A binder for this site on the CRISPR-associated endoribonuclease Cas2 must satisfy the backbone hydrogen-bonding groups of a β-strand edge while covering a sheet face that mixes nonpolar and polar side chains. The starting minibinder, 65 residues long, pairs its first strand with that edge and lays its second strand and helix against the face. All structures and outcomes here are computed from modelled interfaces, not measured.

Target sequence: MEHLYIVSYDIRNQRRWRRLFKTMHGFGCWLQLSVFQCRLDRIRIIKMEAAINEIVNHAEDHVLILDLGPAENVKPKVSSIGKTFDPILRQAVIV

Starting binder: MVFRQVLSLDSPAATFVIEITVNEKGEVRIVVELTERKGGKVRVRRAEAGKPEDLFRAIREVVEN

Folding the sequences together gives this model.
């Protein structure tokens, strides 16, 4: 059974940030900035946690994993109104 | 208001929302809301941030408090 997770991170080094950003695409979908949505079973959440731990500096980096529960009834929604605000989107890419 | 984006992720146990707004002066407001449901009880926690770089802290606040 898969659960829906939100993964948010604050990585203090640009190289580690880029590595984590690439790694997270193997586990989930990028939403915005340093936030990912992941639908993972128990095996894959353990693999994701291990992959994160190999990248982060535990003294200064922070990663938050929020378990939203079973994913089978989840309806992810994103809506946008108005012009896209480039600085927010570019911050998620440029760091 | 020039820009508004709402991300909403719903499950039976929880609803997680991030709302980002930008006004005509370019001022950013981020609202993070976590609603948790258990045993018929609902708990809502909310945090705000004024800068994109503060999003992680706002999320952490609703998750950990």
């Amino acid at each position: 059974m898969e659960h829906l997770y939100i993964v948010s991170y604050d990585i203090r080094n640009q190289r580690r940030w880029r590595r984590l950003f690439k790694t997270m695409h193997g586990f989930g979908c990028w939403l915005q900035l340093s936030v990912f949505q992941c639908r993972l079973d128990r095996i894959r959440i353990i693999k994701m946690e291990a992959a994160i731990n190999e990248i982060v500096n535990h003294a200064e980096d922070h990663v938050l994993i929020l378990d939203l529960g079973p994913a089978e009834n989840v309806k992810p929604k994103v809506s946008s109104i108005g012009k896209t605000f480039d600085p927010i989107l570019r911050q998620a890419v440029i760091v | 208001m020039v820009f508004r984006q709402v991300l909403s992720l719903d499950s039976p146990a929880a609803t997680f929302v991030i709302e980002i707004t930008v006004n005509e002066k370019g001022e950013v407001r981020i609202v993070v809301e976590l609603t948790e449901r258990k045993g018929g009880k609902v708990r809502v926690r909310r945090a705000e941030a004024g800068k994109p770089e503060d999003l992680f802290r706002a999320i952490r606040e609703v998750v950990e408090n």

Residues labelled Cas2 belong to the target, and all others to the binder. Each design derives from the parent sequence, the best one so far.

The first design carries S8->E/L9->W/I20->Q. In the first strand, S8 pairs with the backbone of Cas2 K77 and L9 touches Cas2 I6, Q37 and P76; in the second, I20 meets Cas2 Q32 and I88. The replacements are predicted to strengthen binding greatly, and this becomes the parent sequence. W9 spreads over Cas2 L4, I6, L31, L68, V74 and P76 and hydrogen-bonds to Cas2 Q37. E8 keeps the backbone pairing, D10 extends it to Cas2 K75, and Q20 makes little contact. An indole, broad and nonpolar yet able to donate a hydrogen bond, plausibly suits this pocket, although its contribution is not isolated.

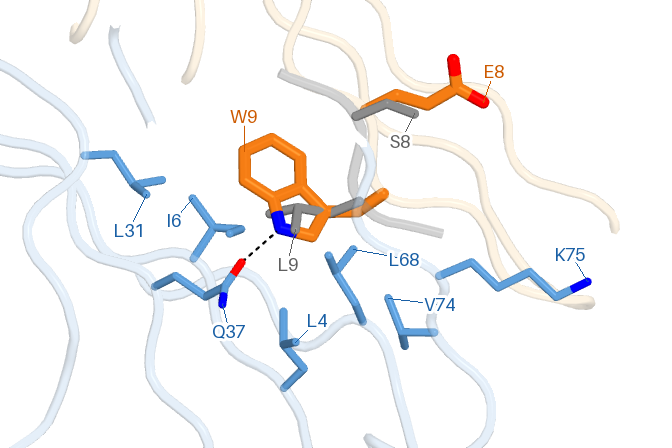
L9->W and S8->E near Cas2 I6, L31, Q37, L68 and V74, with old side chains gray, new ones orange and target residues blue. Dashes in these pictures mark polar contacts in a single prediction; the discussion ignores those that don't recur across predictions.

In R4->Q/E64->V, the outgoing R4 pairs with the backbone of Cas2 I81, and helix residue E64 rests on Cas2 L64. The predicted stability of the complex is about unchanged, so the parent sequence stays. Q4 keeps the pairing, which needs no particular side chain, while V64 only grazes Cas2 L64.

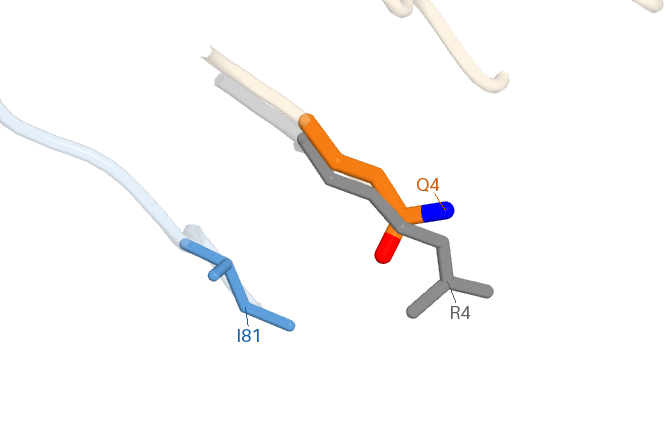
R4->Q beside Cas2 I81.

R4->W puts an aromatic ring at the same position opposite Cas2 I81. The computed effect is neutral, and the replacement is not kept. W4 adds side-chain contact with Cas2 S79, S80 and I81, but Q5 loses its hydrogen bond to Cas2 S80, so gain and loss may cancel.

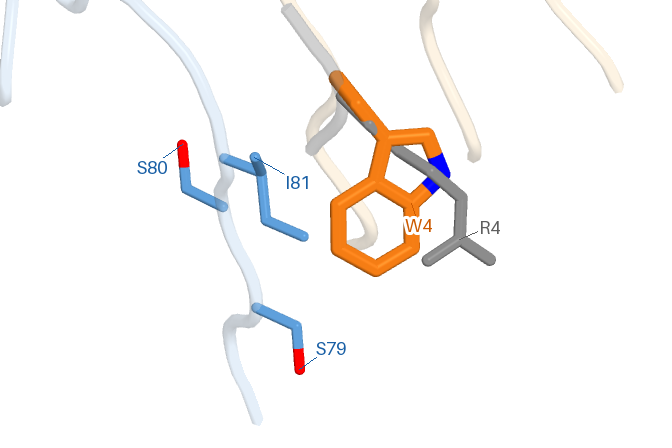
R4->W beside Cas2 S79, S80 and I81.

L7->M/F56->R/R60->L alters the first strand and helix. L7 touches Cas2 V78 and L89, F56 covers Cas2 S8, Y9, D10, H62 and L64, and R60 meets Cas2 L64. If the binder takes on these replacements, its engagement will likely be impaired, and they are dropped. M7 reaches Cas2 L31 and Q32 and L60 still meets Cas2 L64, but R56 gives up Cas2 Y9 and D10. A flexible, charged chain may cover this patch less well than a ring, though the other replacements could contribute.

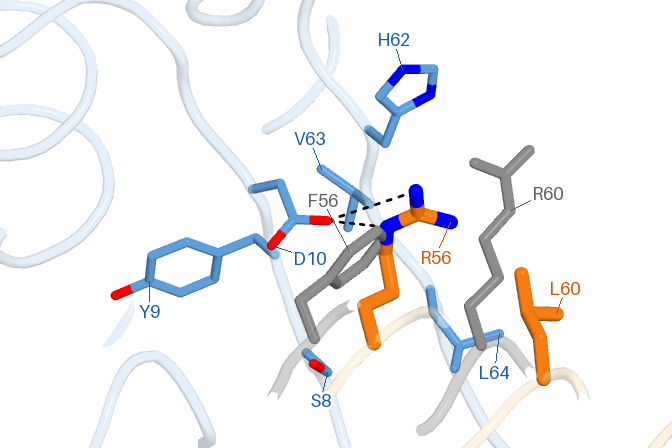
F56->R and R60->L near Cas2 S8, Y9, D10, H62 and L64.

E8->S/A13->D/L55->F changes the backbone partner of Cas2 K77, a loop residue without lasting contact, and a helix leucine lying on Cas2 Q32 and V35. This design is expected to bind about as strongly as the parent sequence, which is retained. S8 keeps the pairing and D13 stays off the target. F55 meets Cas2 L33 and V35 while P52 loses Cas2 L33, suggesting that contact is merely redistributed.

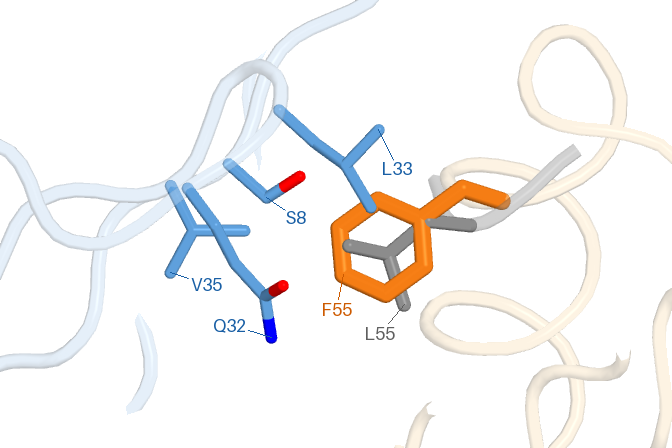
L55->F near Cas2 Q32, L33 and V35.

E8->S/A14->M again restores serine opposite Cas2 K77 and lengthens a second-strand alanine that has no persistent contact. The pair is predicted to strengthen binding and is carried forward. M14 reaches Cas2 L68, and F3 gains Cas2 K83, while P12 loses Cas2 N73. Since E8->S also appears in the preceding neutral design, the nonpolar reach of methionine is the likelier cause, though it is never tested alone.

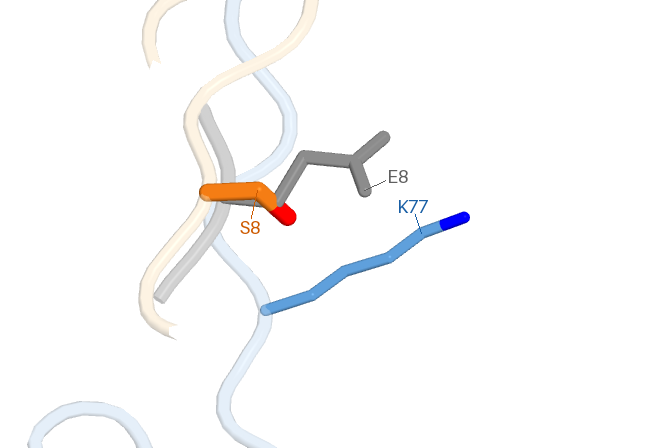
E8->S beside Cas2 K77.

In S8->N/F16->H/L55->G, the original residues meet Cas2 K77, Cas2 I6 and L66, and Cas2 L33 and V35, respectively. The modelled complex is destabilized, and the parent sequence stands. N8 keeps the pairing, but second-strand H16 retains only Cas2 L66, and G55 has no lasting contact. Reduced nonpolar coverage at either position could be responsible, as could glycine's low helix propensity.

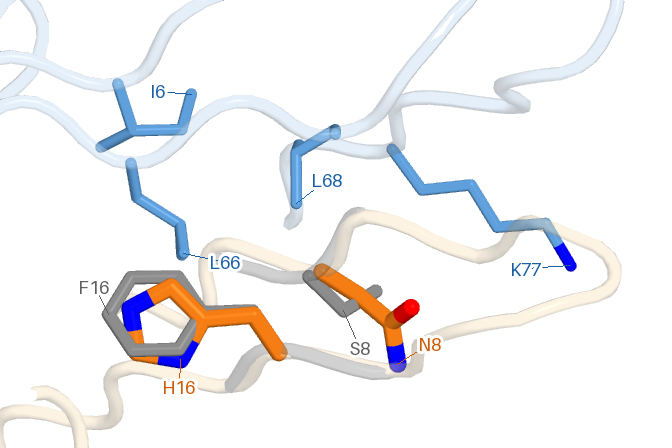
S8->N and F16->H near Cas2 I6, L66, L68 and K77.

F3->I/I30->M/R60->A replaces a first-strand ring touching Cas2 K83, a third-strand residue clear of the target, and the arginine on Cas2 L64. The predicted effect on binding is neutral, and none is adopted. I3 only brushes Cas2 I81, as M30 does Cas2 Q32 and L33 and A60 does Cas2 L64, so the contacts of F3 and R60 appear dispensable.

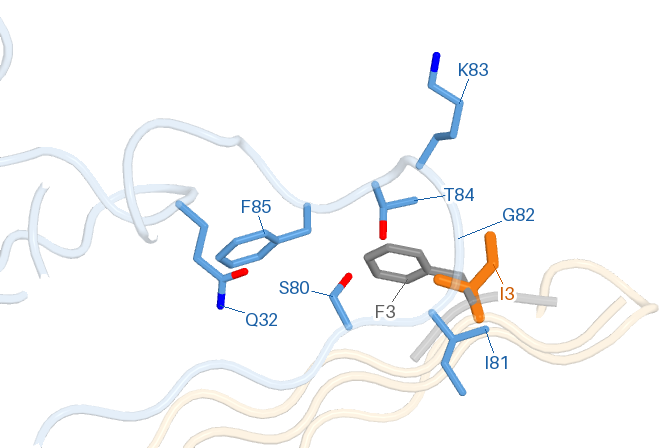
F3->I near Cas2 I81, G82, K83 and T84.

R4->P places proline in the strand where it pairs with Cas2 I81. With this replacement, engagement will likely be impaired, so R4 stays. P4 touches Cas2 I81 and keeps a backbone hydrogen bond to it. Q5 loses its bond to Cas2 S80, but that also happens with the neutral R4->W. A better explanation may be that proline, with its constrained backbone and missing amide hydrogen, fits a paired strand poorly.

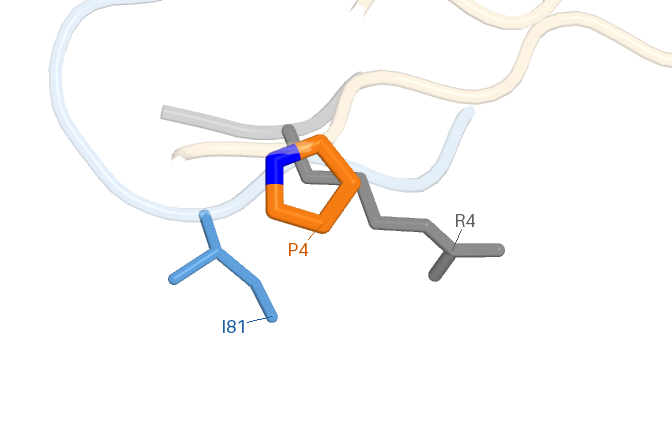
R4->P beside Cas2 I81.

L7->V/S8->Q changes neighbors that contact Cas2 V78 and K77, respectively. Computed binding matches that of the parent sequence, which is kept. V7 adds Cas2 L89 and V93, Q8 preserves the pairing, and Q5 bonds to the backbone of Cas2 L89. These added contacts bring no evident benefit.

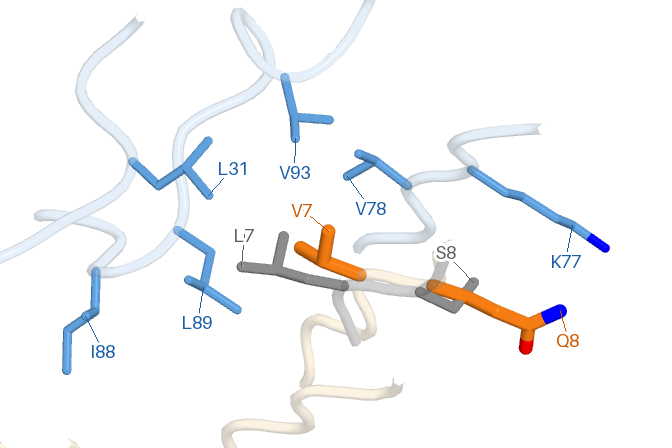
L7->V and S8->Q near Cas2 K77, V78, L89 and V93.

L7->I/D10->L/Q20->Y involves the leucine on Cas2 V78, the backbone partner of Cas2 K75, and a glutamine that now hydrogen-bonds to Cas2 Q32. The set leaves predicted binding essentially unchanged and is not retained. I7 and L10 preserve the earlier contacts. Y20 trades the hydrogen bond for packing against Cas2 Q32 and L89, perhaps an even exchange.

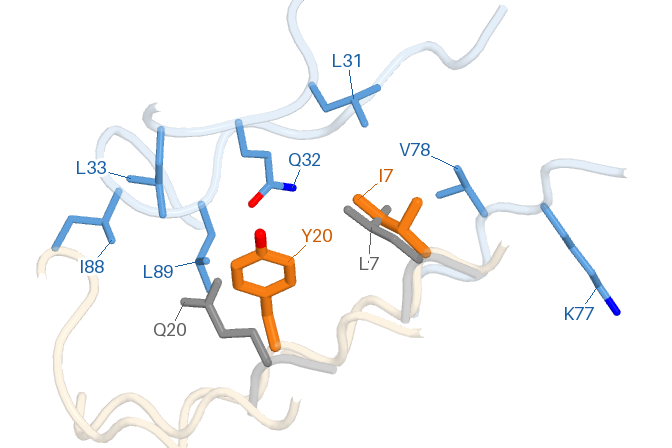
L7->I and Q20->Y near Cas2 Q32, V78 and L89.

In S8->L/S11->Q/F16->L, the outgoing S8 pairs with Cas2 K77, S11 sits against Cas2 V74, and F16 covers Cas2 I6 and L66. The complex is predicted to be greatly destabilized, and the design is set aside. L8 adds side-chain contact with Cas2 K77, but Q11 merely skims the surface and L16 keeps only Cas2 I6. W9 also loses Cas2 V74, and D10 no longer pairs with Cas2 K75. The larger residue at position 11 may pry up the strand's end, compounding the loss of the ring at 16.

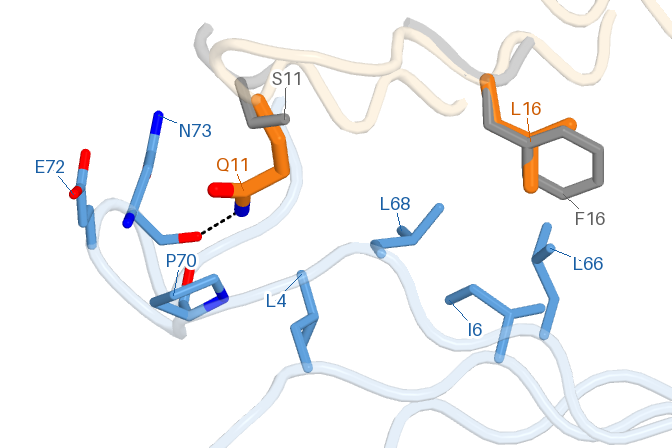
S11->Q and F16->L near Cas2 I6, L66, L68, P70 and N73.

F16->I/R60->T puts β-branched residues in place of the ring on Cas2 I6 and L66 and the arginine on Cas2 L64. The computed effect is unfavorable, and the parent sequence remains. Both new side chains make only marginal contact. Because an earlier design tolerates alanine at position 60, removal of F16 is the more probable cause, although threonine may also suit the helix poorly.

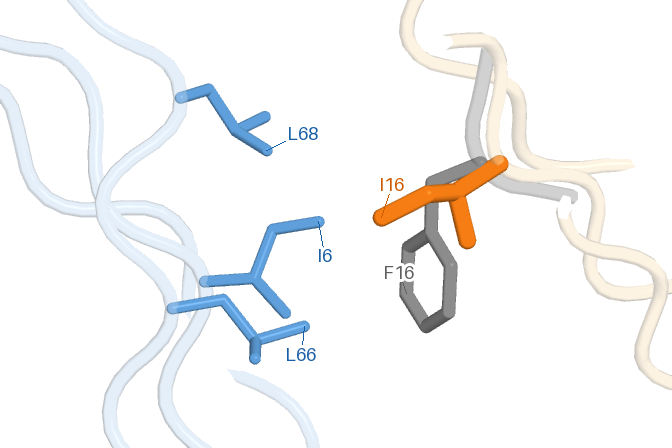
F16->I near Cas2 I6, L66 and L68.

S8->H/D10->I changes the backbone partners of Cas2 K77 and K75. If the binder takes on both, its engagement will likely be impaired, and neither is kept. Both pairings persist, and F3 gains Cas2 G82, so the contacts do not explain the decline.

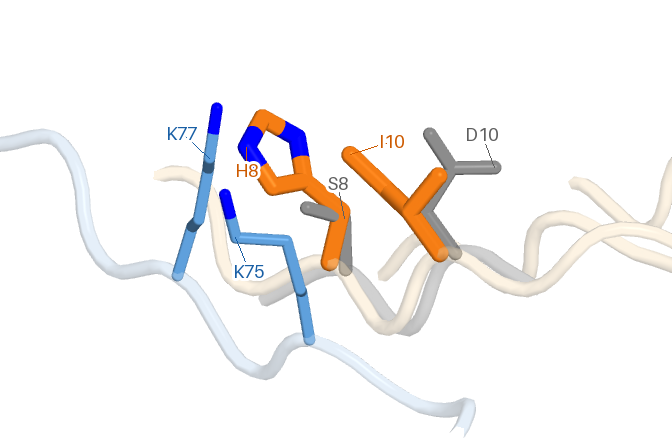
D10->I and S8->H beside Cas2 K75 and K77.

Q20->N shortens by one methylene the second-strand side chain that hydrogen-bonds to Cas2 Q32. This design is predicted to bind more strongly than the parent sequence and succeeds it. N20 keeps the hydrogen bond and also lies against Cas2 L89. The shorter amide may fit more snugly, combining the polar contact of glutamine with some of the packing seen for tyrosine.

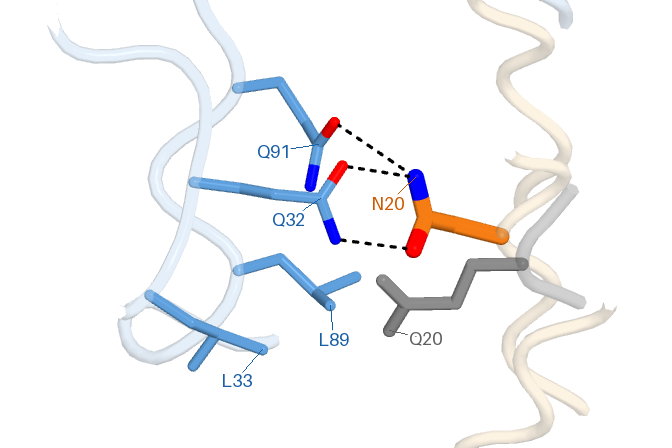
Q20->N near Cas2 Q32, L33, L89 and Q91.

I59->Q introduces an amide at a helix position in light contact with Cas2 S8, V35 and L64. It weakens predicted binding and is discarded. Q59 hydrogen-bonds to Cas2 S8, but L55 loses Cas2 Q32 and V35, and R60 loses Cas2 L64. The new bond probably fails to repay the disturbed packing and the cost of stripping water from the amide.

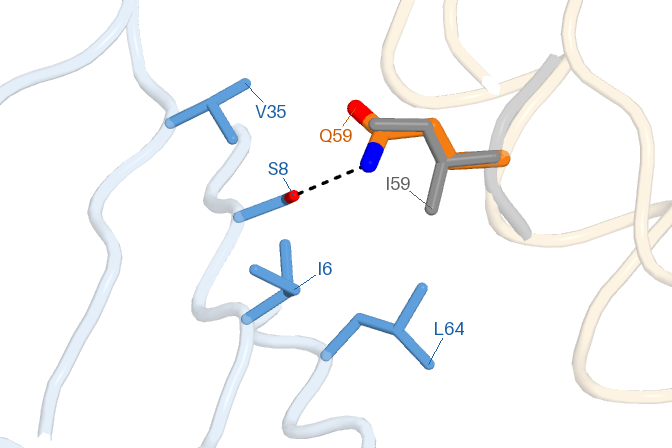
I59->Q near Cas2 I6, S8, V35 and L64.

R4->Q, this time alone, removes the charge opposite Cas2 I81. The modelled complex is about as stable as before, and R4 is retained. The backbone pairing persists, consistent with a position that acts mainly through its main chain.

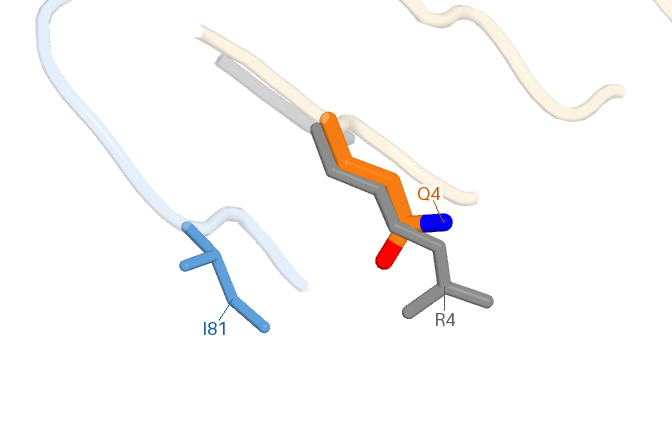
R4->Q alongside Cas2 I81.

K25->R exchanges basic residues in a loop with no sustained target contact. The predicted effect is neutral, and the parent sequence stays. R25 likewise remains away from Cas2, presumably leaving the interface undisturbed.

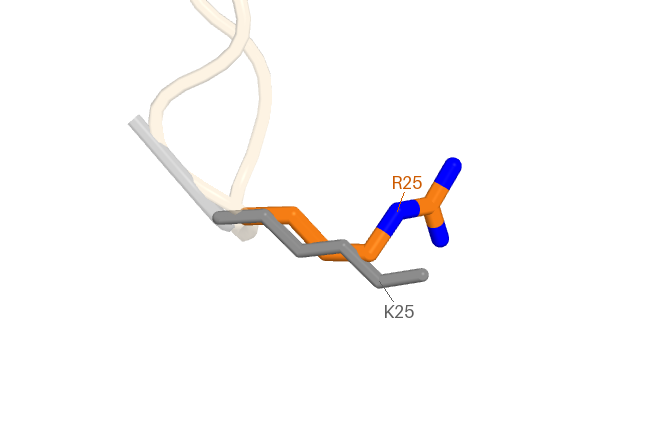
K25->R, with no target residue close enough to draw.

The best design overall is the one obtained with Q20->N. It differs from the start by L9->W/A14->M/I20->N and is predicted to bind far more strongly, through a confidently modelled interface.

Final binder: MVFRQVLSWDSPAMTFVIENTVNEKGEVRIVVELTERKGGKVRVRRAEAGKPEDLFRAIREVVEN

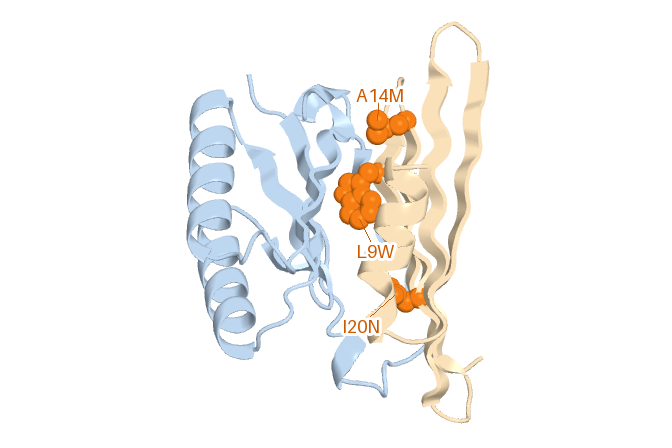
The final complex, with Cas2 pale blue, the binder pale orange and side chains that differ from the start as orange spheres.

The predictions favor a binder whose first strand pairs through positions 4, 6, 8 and 10 with Cas2 I81, S79, K77 and K75. From this frame, the preferred sequence places a large aromatic donor, W9, in the nonpolar pocket beside Cas2 Q37, a long nonpolar M14 on Cas2 L68, and the F16 ring over Cas2 I6 and L66. Its helix presents hydrophobic L55, F56 and I59 to the region around Cas2 S8, V35 and L64, while a short amide at position 20 bonds to Cas2 Q32. Of these side-chain preferences, only those at 20 and 59 rest on single replacements; the rest are inferred from combinations.

Positions 3, 4 and 7 and the loop sites tested accept some variation without predicted gain. The predictions disfavor proline at 4 and glutamine at 59. With less certainty about the individual cause, they also argue against replacing F16, enlarging S11, placing glycine at 55 or arginine at 56, and combining histidine at 8 with isoleucine at 10.